# Side-chain swaps in a nanobody against an HMA domain

The surface covered by the nanobody lay mainly on the β-strands of its target, an HMA domain-containing protein from an endosymbiont of *Galathealinum brachiosum*. It combined aromatic side chains with numerous acidic ones and extended to neighbouring helices and loops.

Target sequence: MSEQHYFRINGLNDESCVLKIEKALQAKSGVESFEIDFESEMAFIKSELSAEEISRVIDKEGYNAILIPE

Starting nanobody sequence: QVQLQESGGGLVQPGGSLRLSCAASGSTDDINRMGWYRQDPGKGRELVALIYVNGFIKYAGSVKGRFTISRDNAKNTVYLEMSSLKPEDTAVYYCNAAAFASRGGVEDFWGQGTQVTVSS

In silico complex, binder last:
Amino acid sequence: MSEQHYFRINGLNDESCVLKIEKALQAKSGVESFEIDFESEMAFIKSELSAEEISRVIDKEGYNAILIPE
Amino acid sequence: QVQLQESGGGLVQPGGSLRLSCAASGSTDDINRMGWYRQDPGKGRELVALIYVNGFIKYAGSVKGRFTISRDNAKNTVYLEMSSLKPEDTAVYYCNAAAFASRGGVEDFWGQGTQVTVSS
């Protein structure tokens, strides 16, 4: 059902970037929960969506999401 | 639904070492990170160290190089190895776990705290 995915996000220049990505993730159907850490540039996402679908949500906001293997 | 049990605090002289342990029980499958915060007398609670589910580790600048966090995944237990302790490290240390919540974000769970006192 829902799975956990981890991403490094390139392009986080300030904390407003985190809010923008959080807003996009909150609006996306199928994303259950998430935490983004600005300092480490990591996103931890629990979702029924594939890693590719999640990556597209983040990329659409202008950032580069790189999947971290489990 | 996550219960946290800390141990290992106590009184130590400056330059000494302590090891804190925190065991998580209950609904642990959704834990994203575990670690420690501390509360100085008269101040708010501050981050000390976190270890994320994927192994990523984050330290407060004031403890970097002196403290080491680690995790035993089989036991849902995290450890804080504290060395070169200073009087400024005196605080109540709280174990923290953050678990994925159903409405975005994470839910924090807290232990009862363990006193660390660094004094001559």
């Amino acid at each position: 059902m829902s799975e956990q995915h981890y991403f490094r996000i390139n392009g986080l220049n300030d904390e407003s970037c985190v809010l923008k990505i959080e807003k996009a993730l909150q609006a996306k159907s199928g994303v259950e929960s998430f935490e983004i850490d600005f300092e480490s540039e990591m996103a931890f996402i629990k979702s029924e969506l594939s890693a590719e679908e999640i990556s597209r949500v983040i990329d659409k906001e202008g950032y580069n999401a790189i999947l971290i293997p489990e | 639904q996550v219960q946290l049990q800390e141990s290992g605090g106590g009184l130590v002289q400056p330059g000494g070492s302590l090891r804190l342990s925190c065991a998580a029980s209950g609904s642990t499958d959704d834990i994203n990170r575990m670690g420690w915060y501390r509360q100085d007398p008269g101040k708010g609670r501050e981050l000390v160290a976190l270890i994320y589910v994927n192994g990523f580790i984050k330290y407060a600048g004031s403890v970097k190089g002196r403290f080491t966090i680690s995790r035993d995944n089989a036991k849902n237990t995290v450890y804080l190895e504290m060395s070169s302790l200073k009087p400024e490290d005196t605080a109540v240390y709280y174990c923290n776990a953050a678990a994925f919540a159903s409405r975005g974000g994470v839910e924090d769970f807290w232990g009862q705290g363990t006193q660390v006192t660094v004094s001559s």

All structures and binding outcomes here were computed, with no affinity experiments behind them. Residues are numbered sequentially along each chain, without an antibody numbering scheme. Each variant was made from, and compared with, the best design up to that point, termed the reference.

## N54L

Taken alone, N54L in CDR2 was predicted to loosen binding. Asn54 had rested against target Tyr6 and Phe44. Leucine might seem suited to such aromatic neighbours, but the variant could not be placed reliably, leaving the loss unexplained.

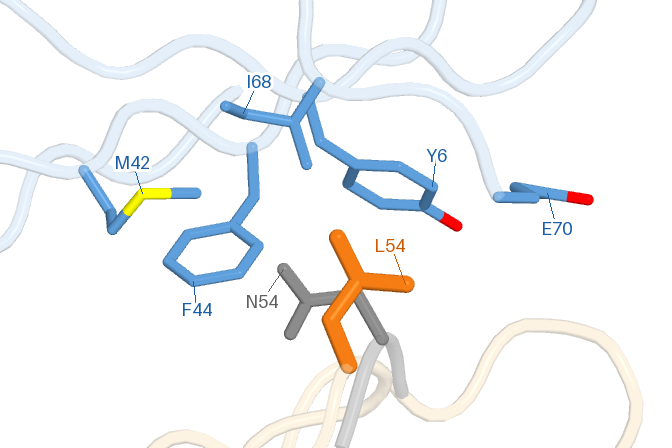
N54L beside target Tyr6, Met42 and Phe44, with the old side chain gray, the new one orange and target residues blue. Throughout, dashed lines are the polar contacts of just the one model drawn; the text follows the consensus of the predictions, so the two can differ.

## S102P

Carrying S102P in CDR3, the binder roughly matched the reference in predicted affinity. Serine and proline both only grazed target Glu32. Binder Phe100 gained contact with target Phe34, while binder Gly104 lost its backbone hydrogen bond to target Glu32, changes that may have offset each other.

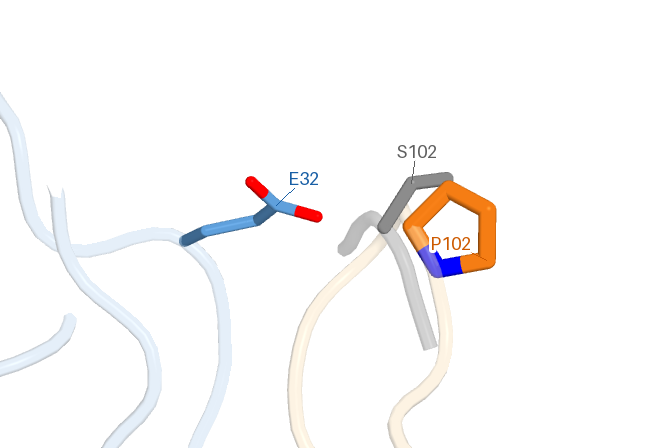
S102P near target Glu32.

## R33Q

With R33Q in CDR1, predicted affinity fell sharply. Arg33 had lain against target Glu35 and formed a salt bridge with it. The shorter, neutral glutamine cannot form that ion pair, although no dependable model of the complex emerged to confirm this as the cause.

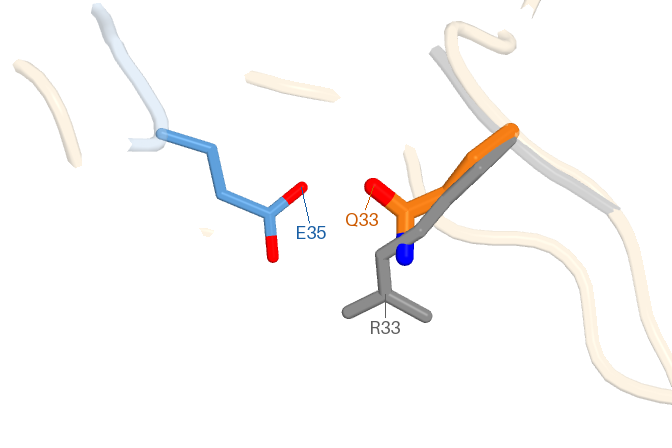
R33Q near target Glu35, with the variant laid onto the earlier design's pose.

## Y52R

The computed effect of Y52R in CDR2 was strongly detrimental. Tyr52 had leaned on target Phe44, and the arginine variant had no well-defined binding mode. The aromatic contact was probably worth more than a positive charge near the target's acidic residues.

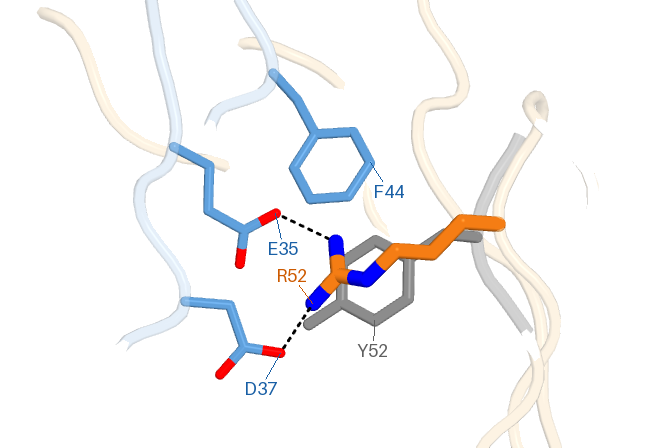
Y52R among target Glu35, Asp37 and Phe44.

## R33K

On its own, R33K gave weaker predicted binding, though the loss was smaller than with glutamine. Lysine retained the charge that had paired with target Glu35, yet its placement was uncertain. Charge alone apparently did not reproduce arginine's fit.

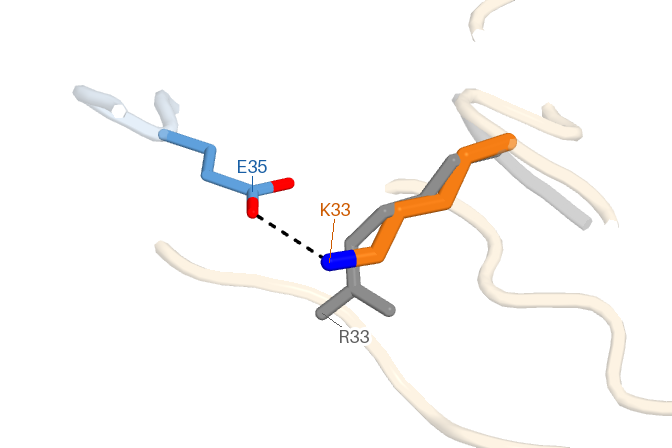
R33K near target Glu35.

## R103H

Bearing R103H in CDR3, the binder was expected to hold the target about as firmly as the reference. Arg103 had brushed target Gln26 and Glu32, and histidine brushed only the latter. Such marginal contacts seemed to contribute little.

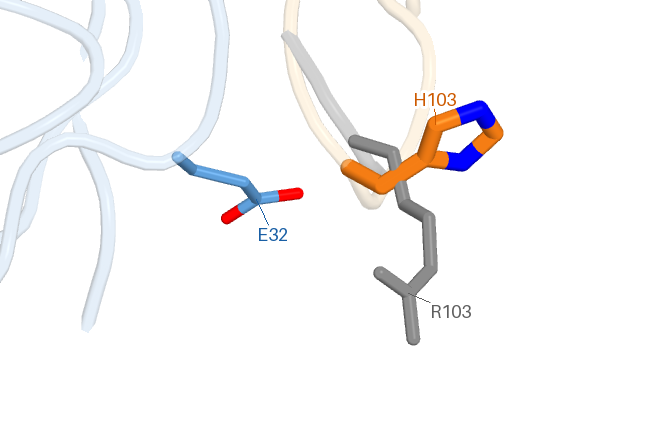
R103H near target Glu32.

## N54F, K58R, F100G and G104A

When N54F, K58R, F100G and G104A were combined, predicted affinity dropped steeply. Besides altering position 54, the swaps replaced Lys58, which bridged to target Asp37 and Glu39, and Gly104, whose backbone bonded to target Glu32. They also removed the Phe100 ring from target Gln4, Ser33, Phe44 and Lys46. Losing that ring was plausibly costly, but no swap was isolated and no credible complex was obtained.

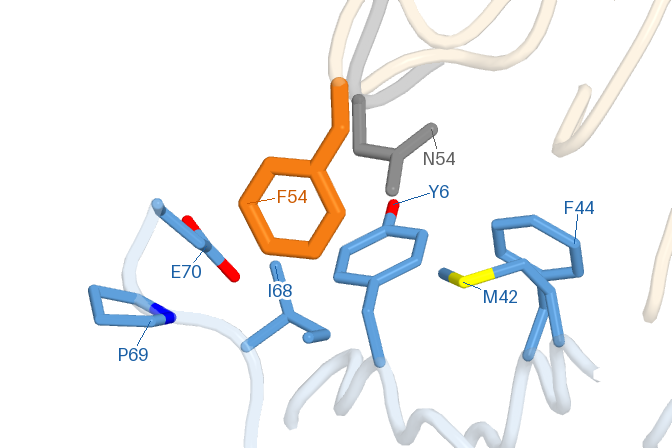
N54F near target Tyr6, Met42, Phe44 and Ile68.

## N54I

The predicted effect of N54I was favorable, and this variant became the reference. Isoleucine kept asparagine's contacts with target Tyr6 and Phe44 and also reached Met42. Elsewhere, binder Phe100 met target Ile45, and binder Asp29 and Gly104 gained backbone hydrogen bonds to target Gln4 and Ser33, respectively. Since leucine had done worse, the patch probably rewarded isoleucine's β-branched shape as well as its hydrophobicity.

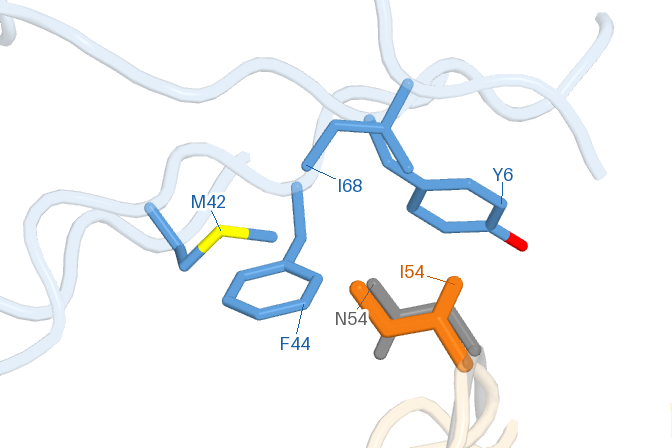
N54I beside target Tyr6, Met42, Phe44 and Ile68.

## N32Y, I54L, F100D and S102Y

Taken together, N32Y, I54L, F100D and S102Y were predicted to weaken binding greatly. Asn32 had hydrogen-bonded to target Glu35 and touched Phe44, while Ile54 and Phe100 had supplied extensive nonpolar contact. Exchanging the Phe100 ring for a carboxylate on an acidic surface was a likely liability, but the variant's position was unresolved and the cause could not be assigned.

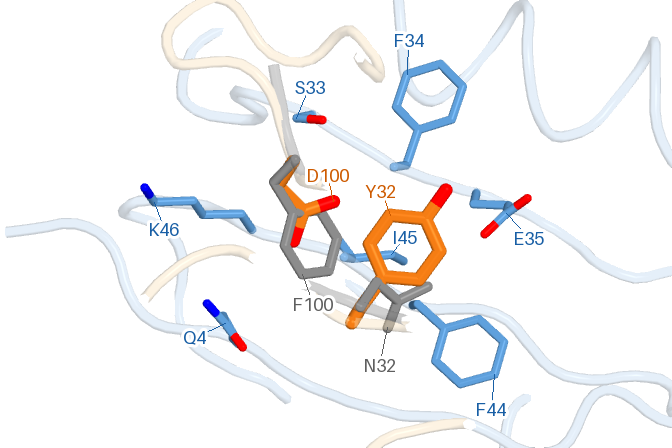
F100D and N32Y near target Gln4, Glu35, Phe44 and Lys46, with the variant laid onto the earlier design's pose.

## V106R

Carrying V106R in CDR3, the binder formed a far weaker predicted interaction. Val106 had sat against target Glu35. Arginine offered a complementary charge but yielded no trustworthy arrangement, perhaps because the site could not accommodate its length.

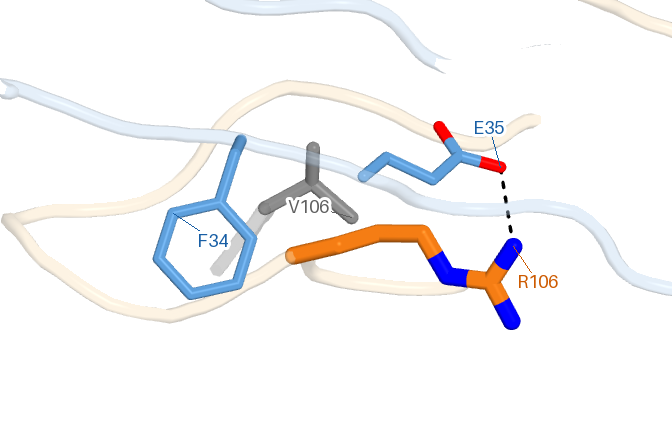
V106R beside target Phe34 and Glu35.

## D30S, N32F, A101G and G105E

With D30S, N32F, A101G and G105E, computed affinity fell heavily. The swaps removed the side chains through which Asp30 paired with target Lys46 and Asn32 bonded to target Glu35. They also altered Ala101 and Gly105, both linked by backbone hydrogen bonds to target Ser33. The complex was too uncertain to separate these effects.

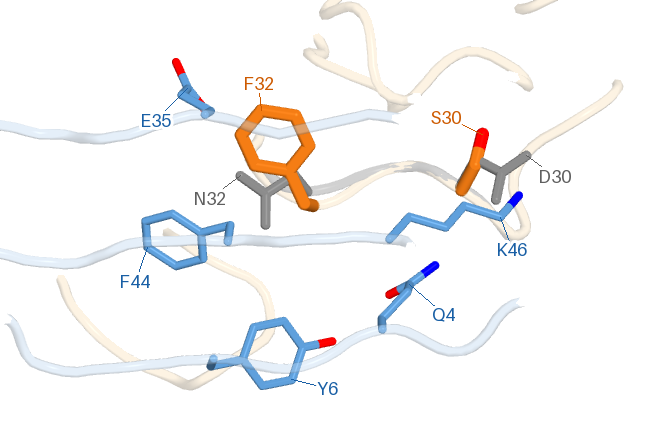
N32F and D30S near target Glu35, Phe44 and Lys46, with the variant laid onto the earlier design's pose.

## R33F, I54F, F56Y and G105L

The joint effect of R33F, I54F, F56Y and G105L on predicted binding was severely detrimental. The salt bridge to target Glu35 was given up, Phe56 was altered beside target Ser40, and bulk was added at binder positions 54 and 105. Crowding was possible, but no convincing structure was available to show it.

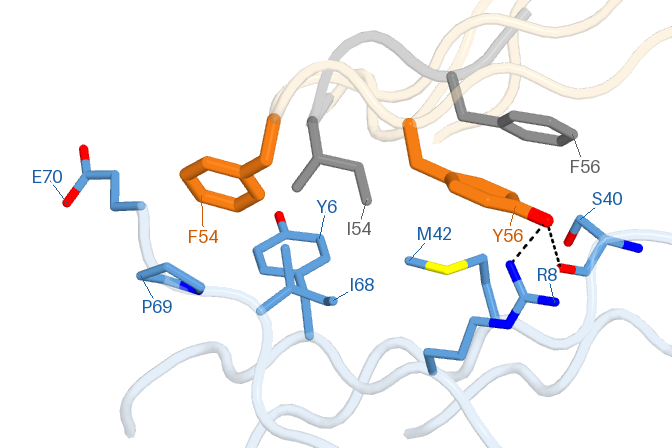
I54F and F56Y near target Tyr6, Ser40 and Met42.

## R33E, F56Y, A101S and R103F

As a group, R33E, F56Y, A101S and R103F left predicted binding about level with the reference. Tyr56 still met target Ser40, Ser101 kept the backbone bond to target Ser33, and Phe103 made no lasting contact. However, binder Glu33 now faced the like charge of target Glu35, and binder Gly104 lost its hydrogen bonds to target Glu32, Ser33 and Phe34. The contacts did not explain this tolerance, which showed that the Arg33 salt bridge was dispensable in at least one setting.

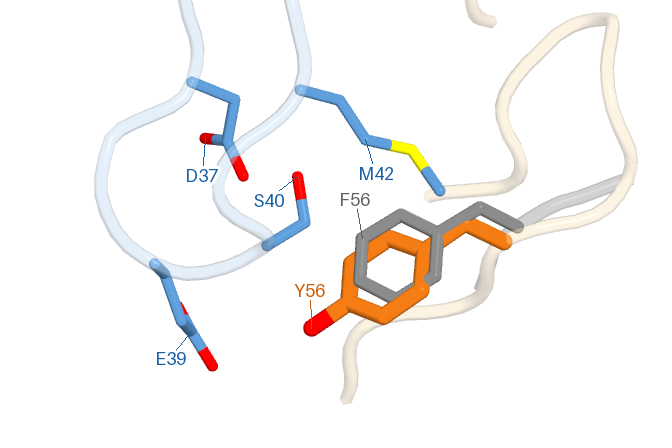
F56Y near target Asp37, Glu39, Ser40 and Met42.

## A101P

Bearing A101P in CDR3, the binder was predicted to bind much more weakly, and no settled complex was found. Ala101 had made a backbone hydrogen bond to target Ser33, as had serine in its place. Proline lacks an amide hydrogen and restricts the backbone, either of which could have disrupted that bond.

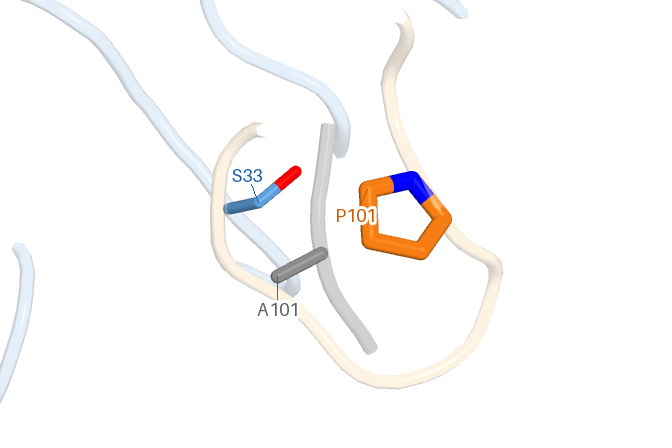
A101P beside target Ser33.

## D30I

With D30I in CDR1, predicted affinity declined sharply. Isoleucine could not replace the salt bridge from Asp30 to target Lys46. Although the variant's placement was doubtful, the result suggested that this lysine needed an acidic partner.

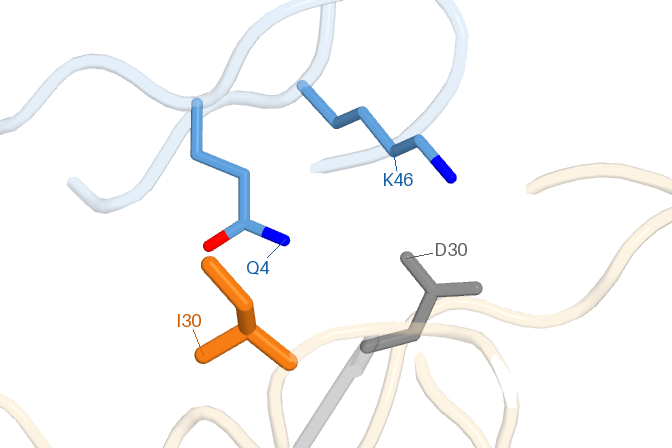
D30I near target Gln4 and Lys46, with the variant laid onto the earlier design's pose.

## D29S, N32L, S102P and G105R

The computed effect of D29S, N32L, S102P and G105R was strongly favorable, and all were carried into the new reference. Arg105 gave up glycine's backbone bond to target Ser33, but lay along target Phe34 and formed a salt bridge with Glu22 on a helix. Leu32 exchanged asparagine's hydrogen bond for close packing against target Glu35 and kept the contact with Phe44. Ser29 only skimmed target Gln4, to which aspartate had bonded, and Pro102 remained peripheral.

Elsewhere, binder Tyr52 gained a hydrogen bond to target Glu35, Val106 paired backbones with target Phe34, and Val53 left target Tyr6. The new salt bridge and nonpolar packing were plausible contributors, but no single swap could be credited.

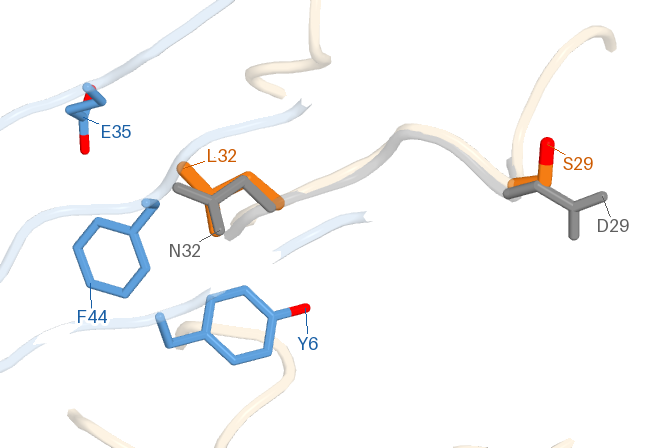
N32L and D29S near target Tyr6, Glu35 and Phe44.

## L32Y

Taken alone, L32Y in CDR1 was predicted to weaken binding greatly. Tyrosine kept leucine's contacts with target Glu35 and Phe44 and added a hydrogen bond to Glu35. In CDR3, however, Gly104 lost its bonds to target Ser33 and Phe34, and Arg105 lost its salt bridge to target Glu22 while gaining a backbone bond to Ser33. The larger ring may have shifted the binder, at a cost exceeding the local gain.

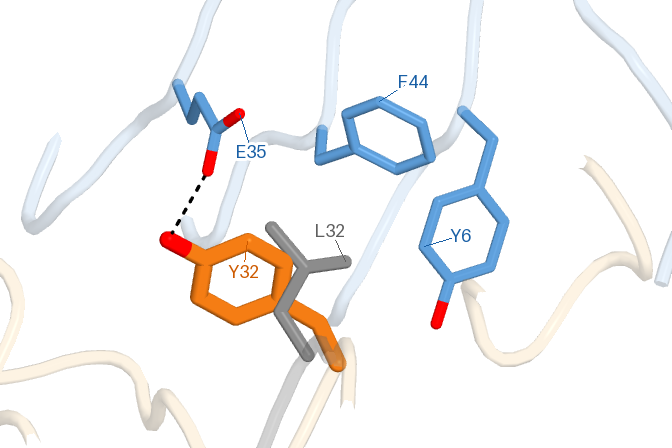
L32Y among target Tyr6, Glu35 and Phe44.

## T28I

Carrying T28I in CDR1, the binder approximately equalled the reference in modelled affinity. Neither threonine nor isoleucine engaged the target consistently, which probably accounted for the indifference.

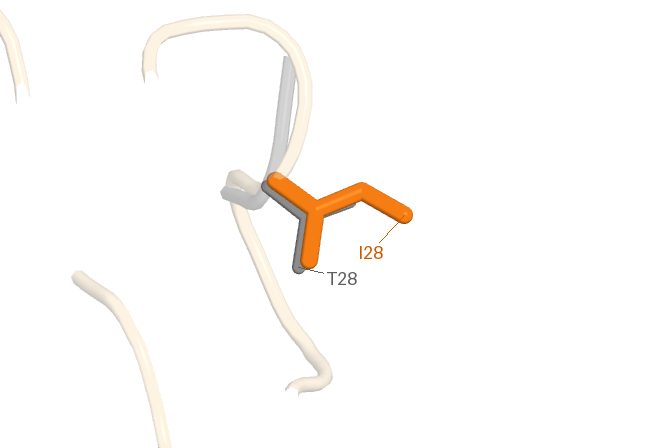
T28I, with no target residue close enough to be drawn.

## F56Y

With F56Y alone in CDR2, predicted affinity rose, and the variant became the reference. Both rings rested on target Ser40. A hydroxyl may suit this polar edge, but no new hydrogen bond appeared, so the contacts did not account for the gain.

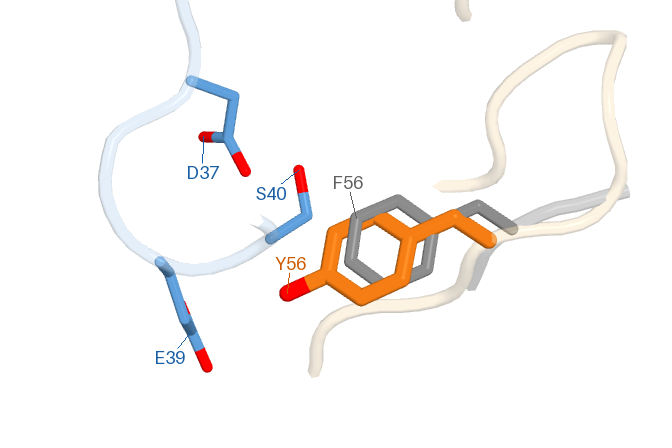
F56Y near target Asp37, Glu39 and Ser40.

## The resulting design

The best design carried D29S, N32L, N54I, F56Y, S102P and G105R. Its interface was modelled with confidence, and it was predicted to bind far more strongly than the starting nanobody.

Final nanobody sequence: QVQLQESGGGLVQPGGSLRLSCAASGSTSDILRMGWYRQDPGKGRELVALIYVIGYIKYAGSVKGRFTISRDNAKNTVYLEMSSLKPEDTAVYYCNAAAFAPRGRVEDFWGQGTQVTVSS

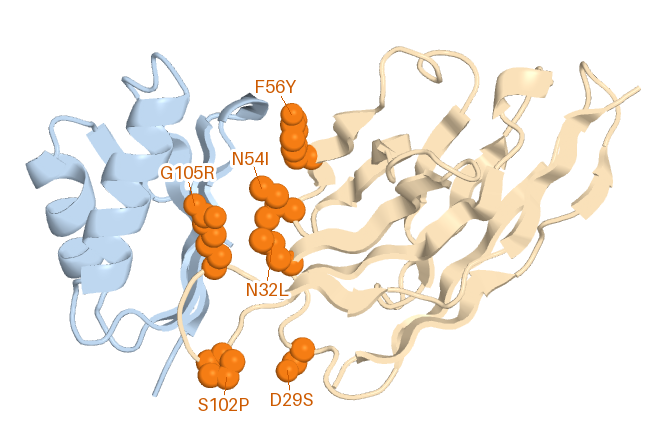
The whole final complex, with the target pale blue, the binder pale orange and side chains that differ from the start as orange spheres.

## What the target wants from a binder

The predictions favored closely fitted nonpolar cover for target Phe44, supplied by binder Leu32, Tyr52, Ile54 and Phe100, with Ile54 extending to target Tyr6 and Met42. Tyrosine was preferred to phenylalanine at binder position 56. Around this core, the best model paired binder Asp30 with target Lys46, Arg33 with target Glu35, Lys58 with target Asp37 and Arg105 with target Glu22. Of these, only Asp30 and Arg33 were tested by single swaps, and the evidence for Arg33 depended on context. In CDR3, the backbones of Ala101, Gly104 and Val106 bonded to the target strand running from Glu32 to Phe34, while positions 102 and 103 tolerated change, as did position 28 in CDR1.

The predictions disfavored tyrosine at binder position 32, leucine at 54, proline at 101 and isoleucine in place of Asp30. They also disfavored arginine at 52 or 106, suggesting that even on this acidic surface a positive charge helped only where the side chain fitted.